How does a nanobody hold on to a surface where greasy side chains sit among charged ones? This site on arylmalonate decarboxylase from Thermoplasmatales mixes the two across helices, loops and a short stretch of strand, so a binder has to cover hydrocarbon without stranding a polar group or crowding a like charge. Every structure and verdict here comes from computation, and none from measurement.

The target sequence is: MIRIGLIIPANNAAIEYDLYNMPHYDMSFHFTRMRSTGGCEPRDVKQFKRDLNNAFKMLEWSDIIVYGRTYGTHKNMDSIIEILKNPIIPEIAVKNFLNDNNYRSVFIGTPYIYERAKKESEFFNDYNVTGFFYMNKIYGIDISNTKPDEILSMLDENSDKIKDADAIYIACTALSTSNILNRIRDEFNRPVISENSAILYGIERALDININIPGL

The starting nanobody is: QVQLQESGGGLVQPGGSLRLSCAASGFTFSTYMMSWVRQAPGEGREWVSAINDIGNITYYADSVKGRFTIARDNVKNTLYLLMDSLKSDDTAVYYCARSPGYGPKLELFKIWGQGTQVTVSS

Predicted complex (target, then binder):
Amino acid sequence: MIRIGLIIPANNAAIEYDLYNMPHYDMSFHFTRMRSTGGCEPRDVKQFKRDLNNAFKMLEWSDIIVYGRTYGTHKNMDSIIEILKNPIIPEIAVKNFLNDNNYRSVFIGTPYIYERAKKESEFFNDYNVTGFFYMNKIYGIDISNTKPDEILSMLDENSDKIKDADAIYIACTALSTSNILNRIRDEFNRPVISENSAILYGIERALDININIPGL
Amino acid sequence: QVQLQESGGGLVQPGGSLRLSCAASGFTFSTYMMSWVRQAPGEGREWVSAINDIGNITYYADSVKGRFTIARDNVKNTLYLLMDSLKSDDTAVYYCARSPGYGPKLELFKIWGQGTQVTVSS
């Protein structure tokens, strides 16, 4: 049995479902929640680091640690990596997926408001981002309540930009996609990776195993 | 095929220094965490040091901290271990490994080099 310890947002009501709804072998997922103080980055970095260290201590018996959040990754990535001792980070796992397959262009879907979606697109500036969508959701529970048909509708509205991309990336660990990843891949004839399936991709890379991840 | 090949081992006097190298091929080296692991005669494997993908975060076992320095060159796809102030207890076969995390759960390590012998004796 492989024990995966995950640090997730307090208001994420989707990631447990998504991870267990995808192939997971003899993996067990163990979750610790952290609050955020609003925005994409901590305002009190010292308190963030203390809270992160406390969350790590609760999960340090795990075989693999996952930082299942985007909070703090754009300005505090080095601290997250140092404190959690080289965790899997979904956004980095997405980049590794793109690089491993020589994918140079990507279409990005997000549940976020425009400004946050734009920042997520900018995090991928080393790639040709062919476009992105946003759904104007702010709180994790609202994102977790997103229906699959809303996601599919946004993808359909952007089919021209998706045709220019090597792959589709669907951001946010609070956005449930596990039930539609294969459908998206088949409809658009493009691999699709979500932050939640990127967690499995990161585990696959770290352990040199084959998980048969949907959408890829 | 993923390959790791160590070099730089040898015989050295106590207090001496060696630099080990590990040439990597068959995978995108710059996106993987790497470790050095050693095995003394008649003993199990002992994790020694690790370095993250871009090389800015390093980890050391207490037994080598302050004496060993891990480094990587992502242009040359090469991992290094600079060993200073060597002791007889450092005598071991040293392995390069691609690691899933910083350290001690060696049963999770799947990709290993063949090893290079380091012998510290007067």

Its three binding loops, CDR1, CDR2 and CDR3, all touch the target. Each variant makes a swap in the incumbent, the best design so far, and is judged against it.

Problem: Is the Y59P variant, altered in CDR2, predicted to bind less well than the starting design?

Solution: Yes, less well. The tyrosine lies against the target's K85, whereas the proline variant cannot be placed with confidence. Proline removes the aromatic ring and constrains the backbone, and either could be the cost.

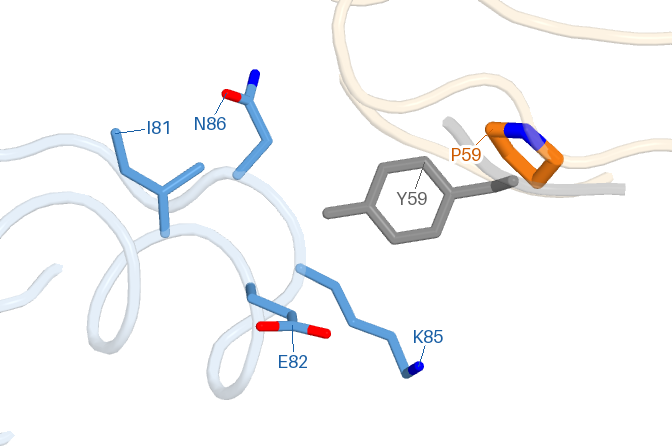
Y59P near target I81, E82, K85 and N86, with the old side chain gray, the new one orange and target residues blue. Throughout, dashed lines are the polar contacts of just the one model drawn; the text goes by what most predictions agree on, which may be fewer bonds.

Problem: Indicate whether T31D, in CDR1, raises, lowers or preserves predicted binding.

Solution: It lowers it sharply. The threonine hydrogen-bonds to the target's R205, and an aspartate might seem a natural partner for arginine. Yet no reliable pose emerges, so there are no new contacts to explain the loss.

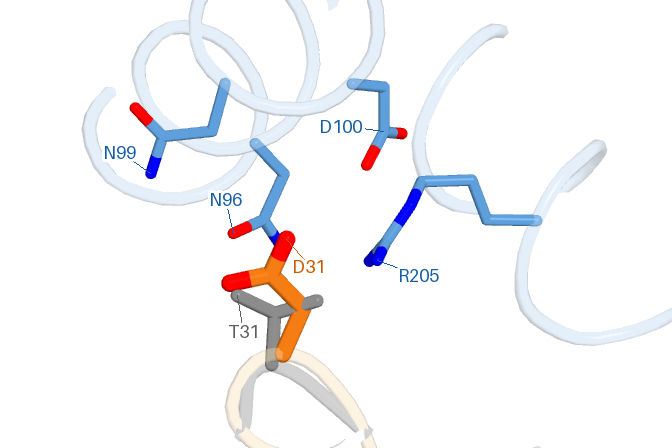
T31D laid onto the earlier design's pose, beside target N96, N99, D100 and R205.

Problem: What verdict would you give Y32K, at the next position?

Solution: Very unfavourable; modelled binding falls a long way. The tyrosine both rests against the target's R205 and hydrogen-bonds to it. The variant's placement is uncertain, but trading that ring for a positive charge beside an arginine plausibly turns attraction into repulsion.

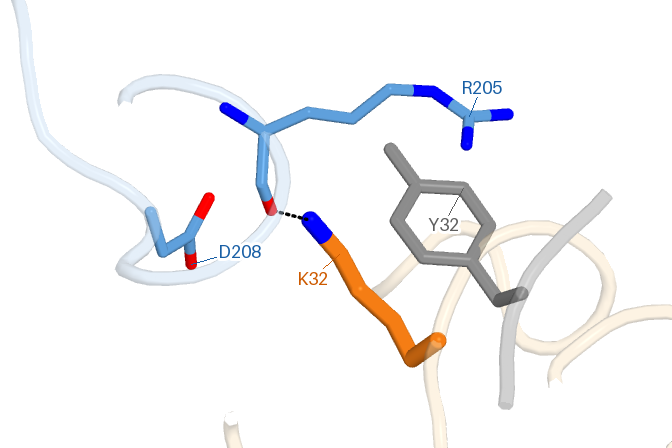
Y32K with target R205 and D208.

Problem: Is L108R, in CDR3, expected to bind less well than the incumbent?

Solution: Yes, far less well. The leucine sits against the target's D63 and L207. Arginine could in principle pair with the aspartate, but the variant finds no convincing pose. A long, charged side chain may fit poorly where a compact hydrocarbon lay. The starting design remains the incumbent.

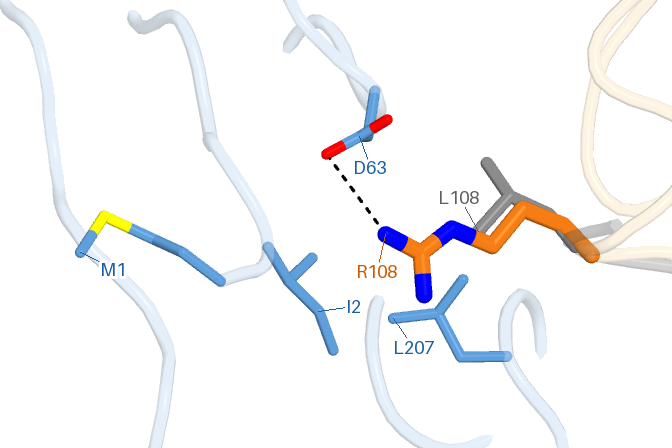
L108R with target M1, I2, D63 and L207.

Problem: Does G55T, in CDR2, raise, lower or preserve computed binding?

Solution: It raises it, and the variant becomes the incumbent. Glycine has no steady contact, while threonine reaches D78 and I81 on a target helix. Its neighbours shift too: binder I54 now meets target I81 and I92, and binder N52 hydrogen-bonds to target N86. In exchange, binder N56, I57 and Y59 lose contacts with target D78, I81 and K85 respectively. The added packing appears to outweigh those losses.

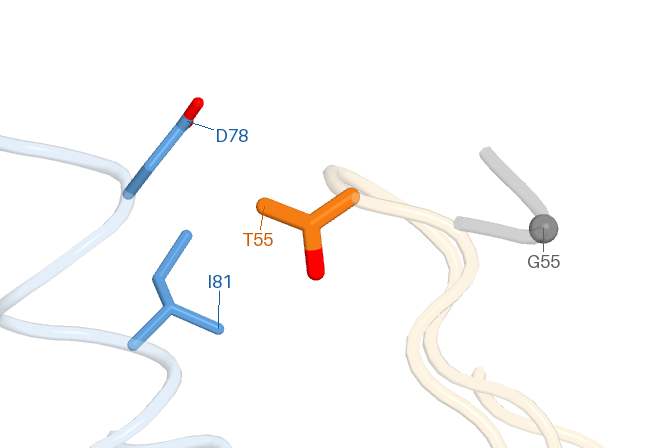
G55T beside target D78 and I81, with the old binder laid onto the new pose.

Problem: What verdict would you give Y32F?

Solution: Neutral; predicted binding is about flat, and the incumbent keeps its tyrosine. In this background either ring simply leans on the target's R205. Taken with the lysine result, this suggests that the flat aromatic face matters more than the hydroxyl.

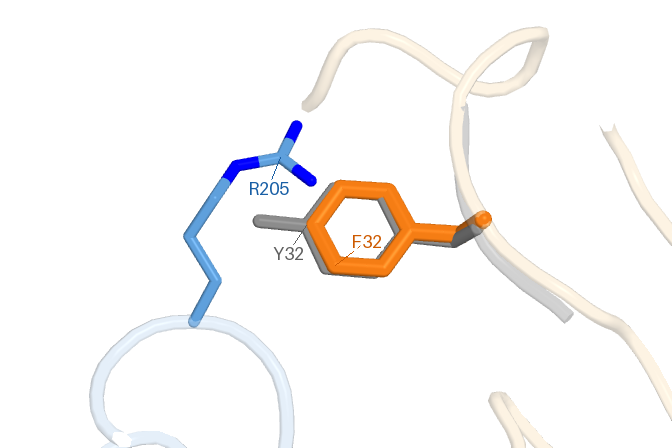
Y32F beside target R205.

Problem: With G55T now in place, is T31D predicted to bind less well than the incumbent?

Solution: Yes, less well. This time there is a pose to read: the hydrogen bond to target R205 disappears, and the new carboxylate lies close to target D100. Repulsion between the two acids is a likely cause, and may also account for the earlier result. Before pairing a charge with one neighbour, check the others.

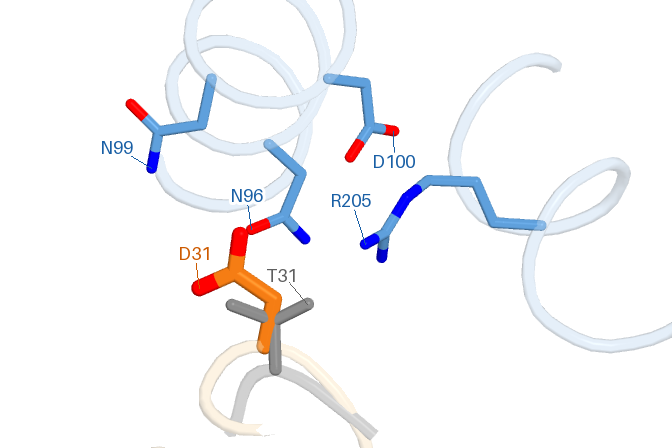
T31D among target N96, N99, D100 and R205.

Problem: Indicate whether K110W, in CDR3, raises, lowers or preserves modelled binding.

Solution: It lowers it greatly. The lysine lies against the target's D208, while the tryptophan variant has no dependable placement. A flexible, positive side chain probably suits this acidic spot better than a rigid, bulky ring, although this swap cannot separate charge from shape.

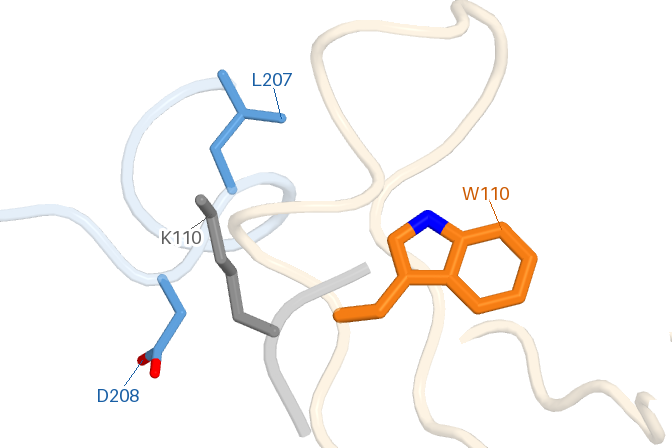
K110W laid onto the earlier design's pose, near target L207 and D208.

Problem: How would you judge I57R, in CDR2?

Solution: Favourable; predicted binding goes up, and the swap joins G55T in the incumbent. Isoleucine touches only the target's E82. Arginine keeps that contact, adds target I81 and forms a salt bridge with target D78. Its hydrocarbon stem and positive tip seem well matched to a helix face that is both greasy and acidic. Nearby, binder N52 moves from target N86 to I81 and the K85 backbone, and binder I54 moves from target I81 to M77. The gain comes despite a lost salt bridge between binder R98 and target D208.

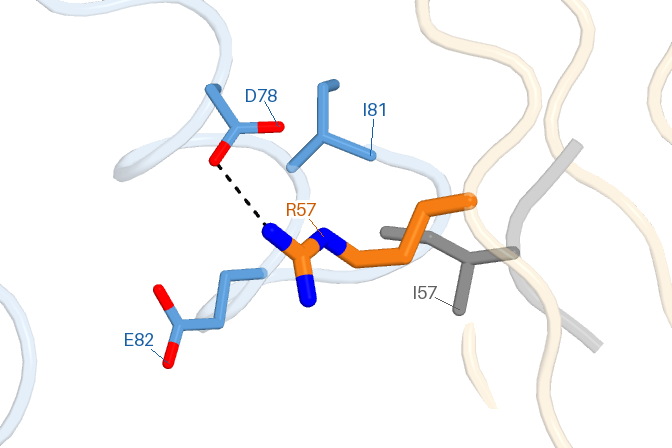
I57R with target D78, I81 and E82.

Problem: Is the P100Y variant, altered in CDR3, expected to bind less well than the incumbent?

Solution: Yes, less well. Proline touches target A206; tyrosine does too, and also reaches target I64 and hydrogen-bonds to the I65 backbone. CDR1 gains hydrogen bonds as well. However, binder N52 trades target I81 and the K85 backbone for N86, and binder I54 leaves target M77. The large ring may buy local contacts at the expense of the fit elsewhere.

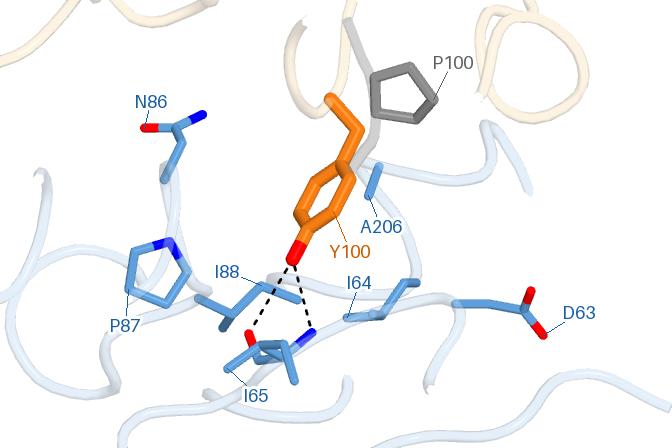
P100Y among target D63, I64, I65, N86 and A206.

Problem: Does G101T raise, lower or preserve predicted binding?

Solution: It lowers it. The glycine's backbone hydrogen-bonds to target N86, whereas threonine bonds to the backbone of target K85. Binder N52 again gives up that same backbone and I81 for N86, and binder T55 loses target M77. Binder R98 regains its salt bridge to target D208 without rescuing the variant. A side chain here seems to unsettle CDR2.

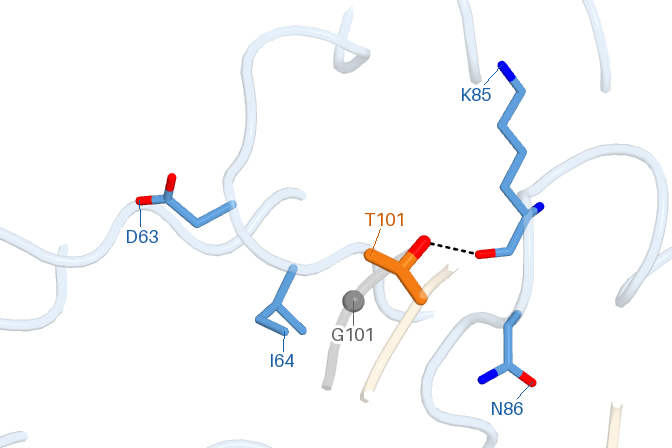
G101T with target D63, I64, K85 and N86.

Problem: What verdict would you give P100L?

Solution: Unfavourable; computed binding goes down. Leucine meets target A206 just as proline does. Binder I54 gains target I81, while the backbone of binder S99 loses its hydrogen bond to target N86. These modest changes give no clear explanation, though leucine, like tyrosine, brings extra bulk to the position.

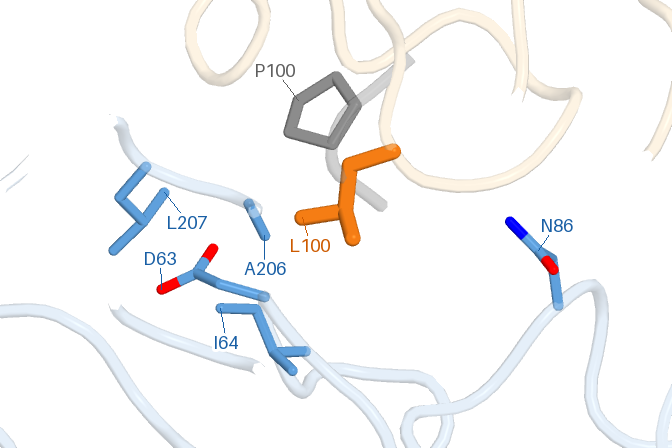
P100L among target D63, I64, N86, A206 and L207.

Problem: Is T55M predicted to bind less well than the incumbent?

Solution: Yes, less well. In the incumbent, the threonine nestles against the target's M77 and I81. Methionine, though greasier, touches only the acidic D78. Binder N52 again switches to target N86, and binder Y59 loses a hydrogen bond to the target's I81 backbone; new contacts from binder T31 and I54 do not compensate. Since threonine outperforms both glycine and methionine, a short, branched side chain appears to fit this space.

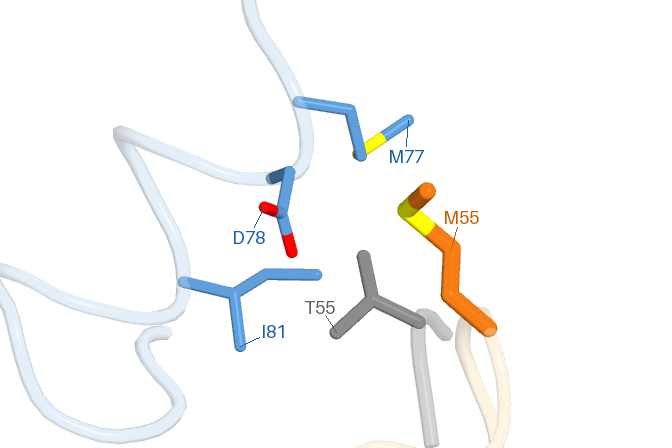
T55M with target M77, D78 and I81.

Problem: Indicate whether Y59W raises, lowers or preserves modelled binding.

Solution: It raises it, and the swap is carried forward with G55T+I57R. Tryptophan gives up the tyrosine's hydrogen bond to the target's I81 backbone but still lies against K85. Over in CDR3, binder Y102 gains a hydrogen bond to the backbone of target S62. A broader ring may cover the lysine's hydrocarbon stem better, a reading that also fits the poor showing of proline here.

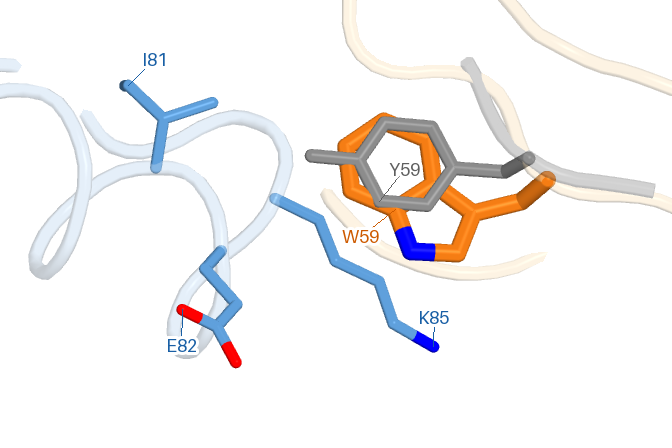
Y59W with target I81, E82 and K85.

Problem: How would you judge S99D, in CDR3?

Solution: Unfavourable; predicted binding drops. Position 99 keeps its backbone hydrogen bond to target N86, and the losses appear further along the loop. Binder G101 loses its own bond to that asparagine, and binder Y102 loses its bonds to the backbone of target E60 and S62. The added carboxylate probably disturbs how the loop presents these residues.

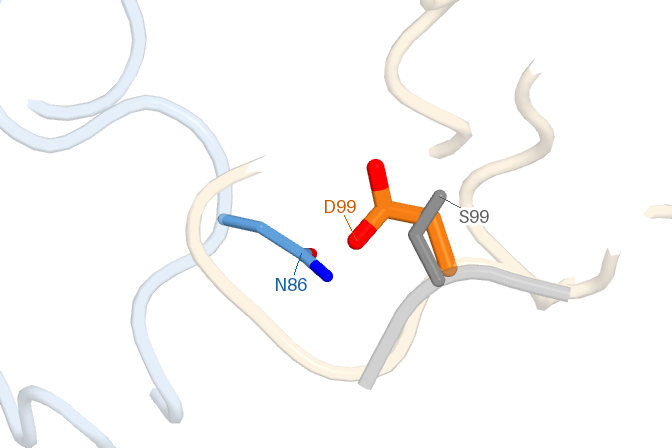
S99D beside target N86.

Problem: Is the P100G variant expected to bind less well than the incumbent?

Solution: No, it is predicted to bind better, and it becomes the incumbent. Where proline rests on target A206, glycine only grazes I64, N86 and A206. Binder K110 gains contact with target L207. The backbone bond from binder S99 to target N86 is lost, as it is with leucine, so that loss alone cannot decide the outcome. With two larger residues faring worse than proline and the smallest faring better, the likely lesson is that less bulk, or a freer backbone, lets CDR3 settle.

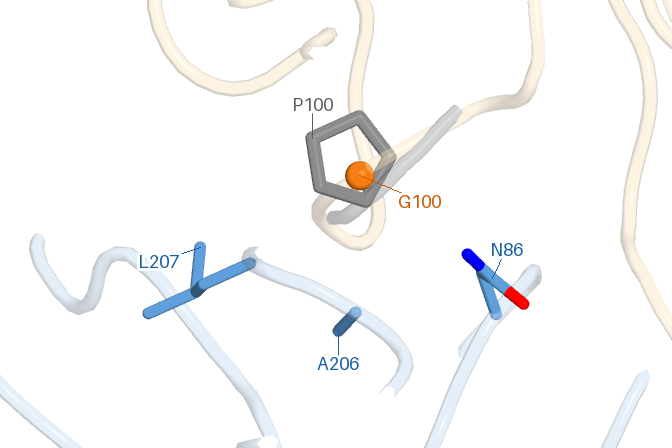
P100G with target N86, A206 and L207.

The best design overall is G55T+I57R+Y59W+P100G, which has a confidently modelled interface and is predicted to bind far better than the start. Its sequence is: QVQLQESGGGLVQPGGSLRLSCAASGFTFSTYMMSWVRQAPGEGREWVSAINDITNRTWYADSVKGRFTIARDNVKNTLYLLMDSLKSDDTAVYYCARSGGYGPKLELFKIWGQGTQVTVSS

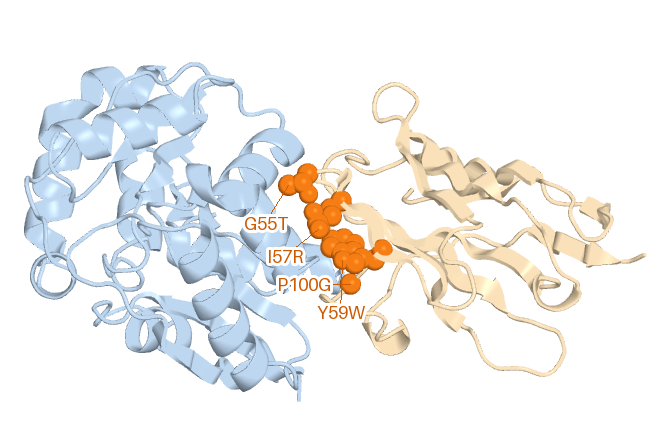
The whole final complex, with the target pale blue, the binder pale orange and the side chains that differ from the start as orange spheres.

So what does this target want from a binder? Along the target's stretch from M77 to K85, the predictions favour a CDR2 that supplies both packing and positive charge. Binder I54 covers target M77 and I92, a compact T55 meets M77 and I81, and a broad aromatic W59 lies on K85. Binder R57 serves the helix's acids, with its salt bridge going to target E82 in the final model. In CDR1, the predictions favour a neutral hydrogen-bonding residue at 31 and an aromatic ring at 32, both facing target R205.

In CDR3, they favour glycines at 100 and 101, beside a Y102 that spreads over target F56, D63, I64, I65 and N86. Binder K105 pairs with target D63, though neither it nor Y102 is tested by a swap. Binder L108, also against D63, and K110, against target L207 and D208, look worth keeping.

The predictions argue against aspartate at binder positions 31 and 99, positive charge at 32 and 108, proline at 59, and larger side chains at 55, 100, 101 and 110. Here a new contact seems to pay only when the surrounding loops still fit.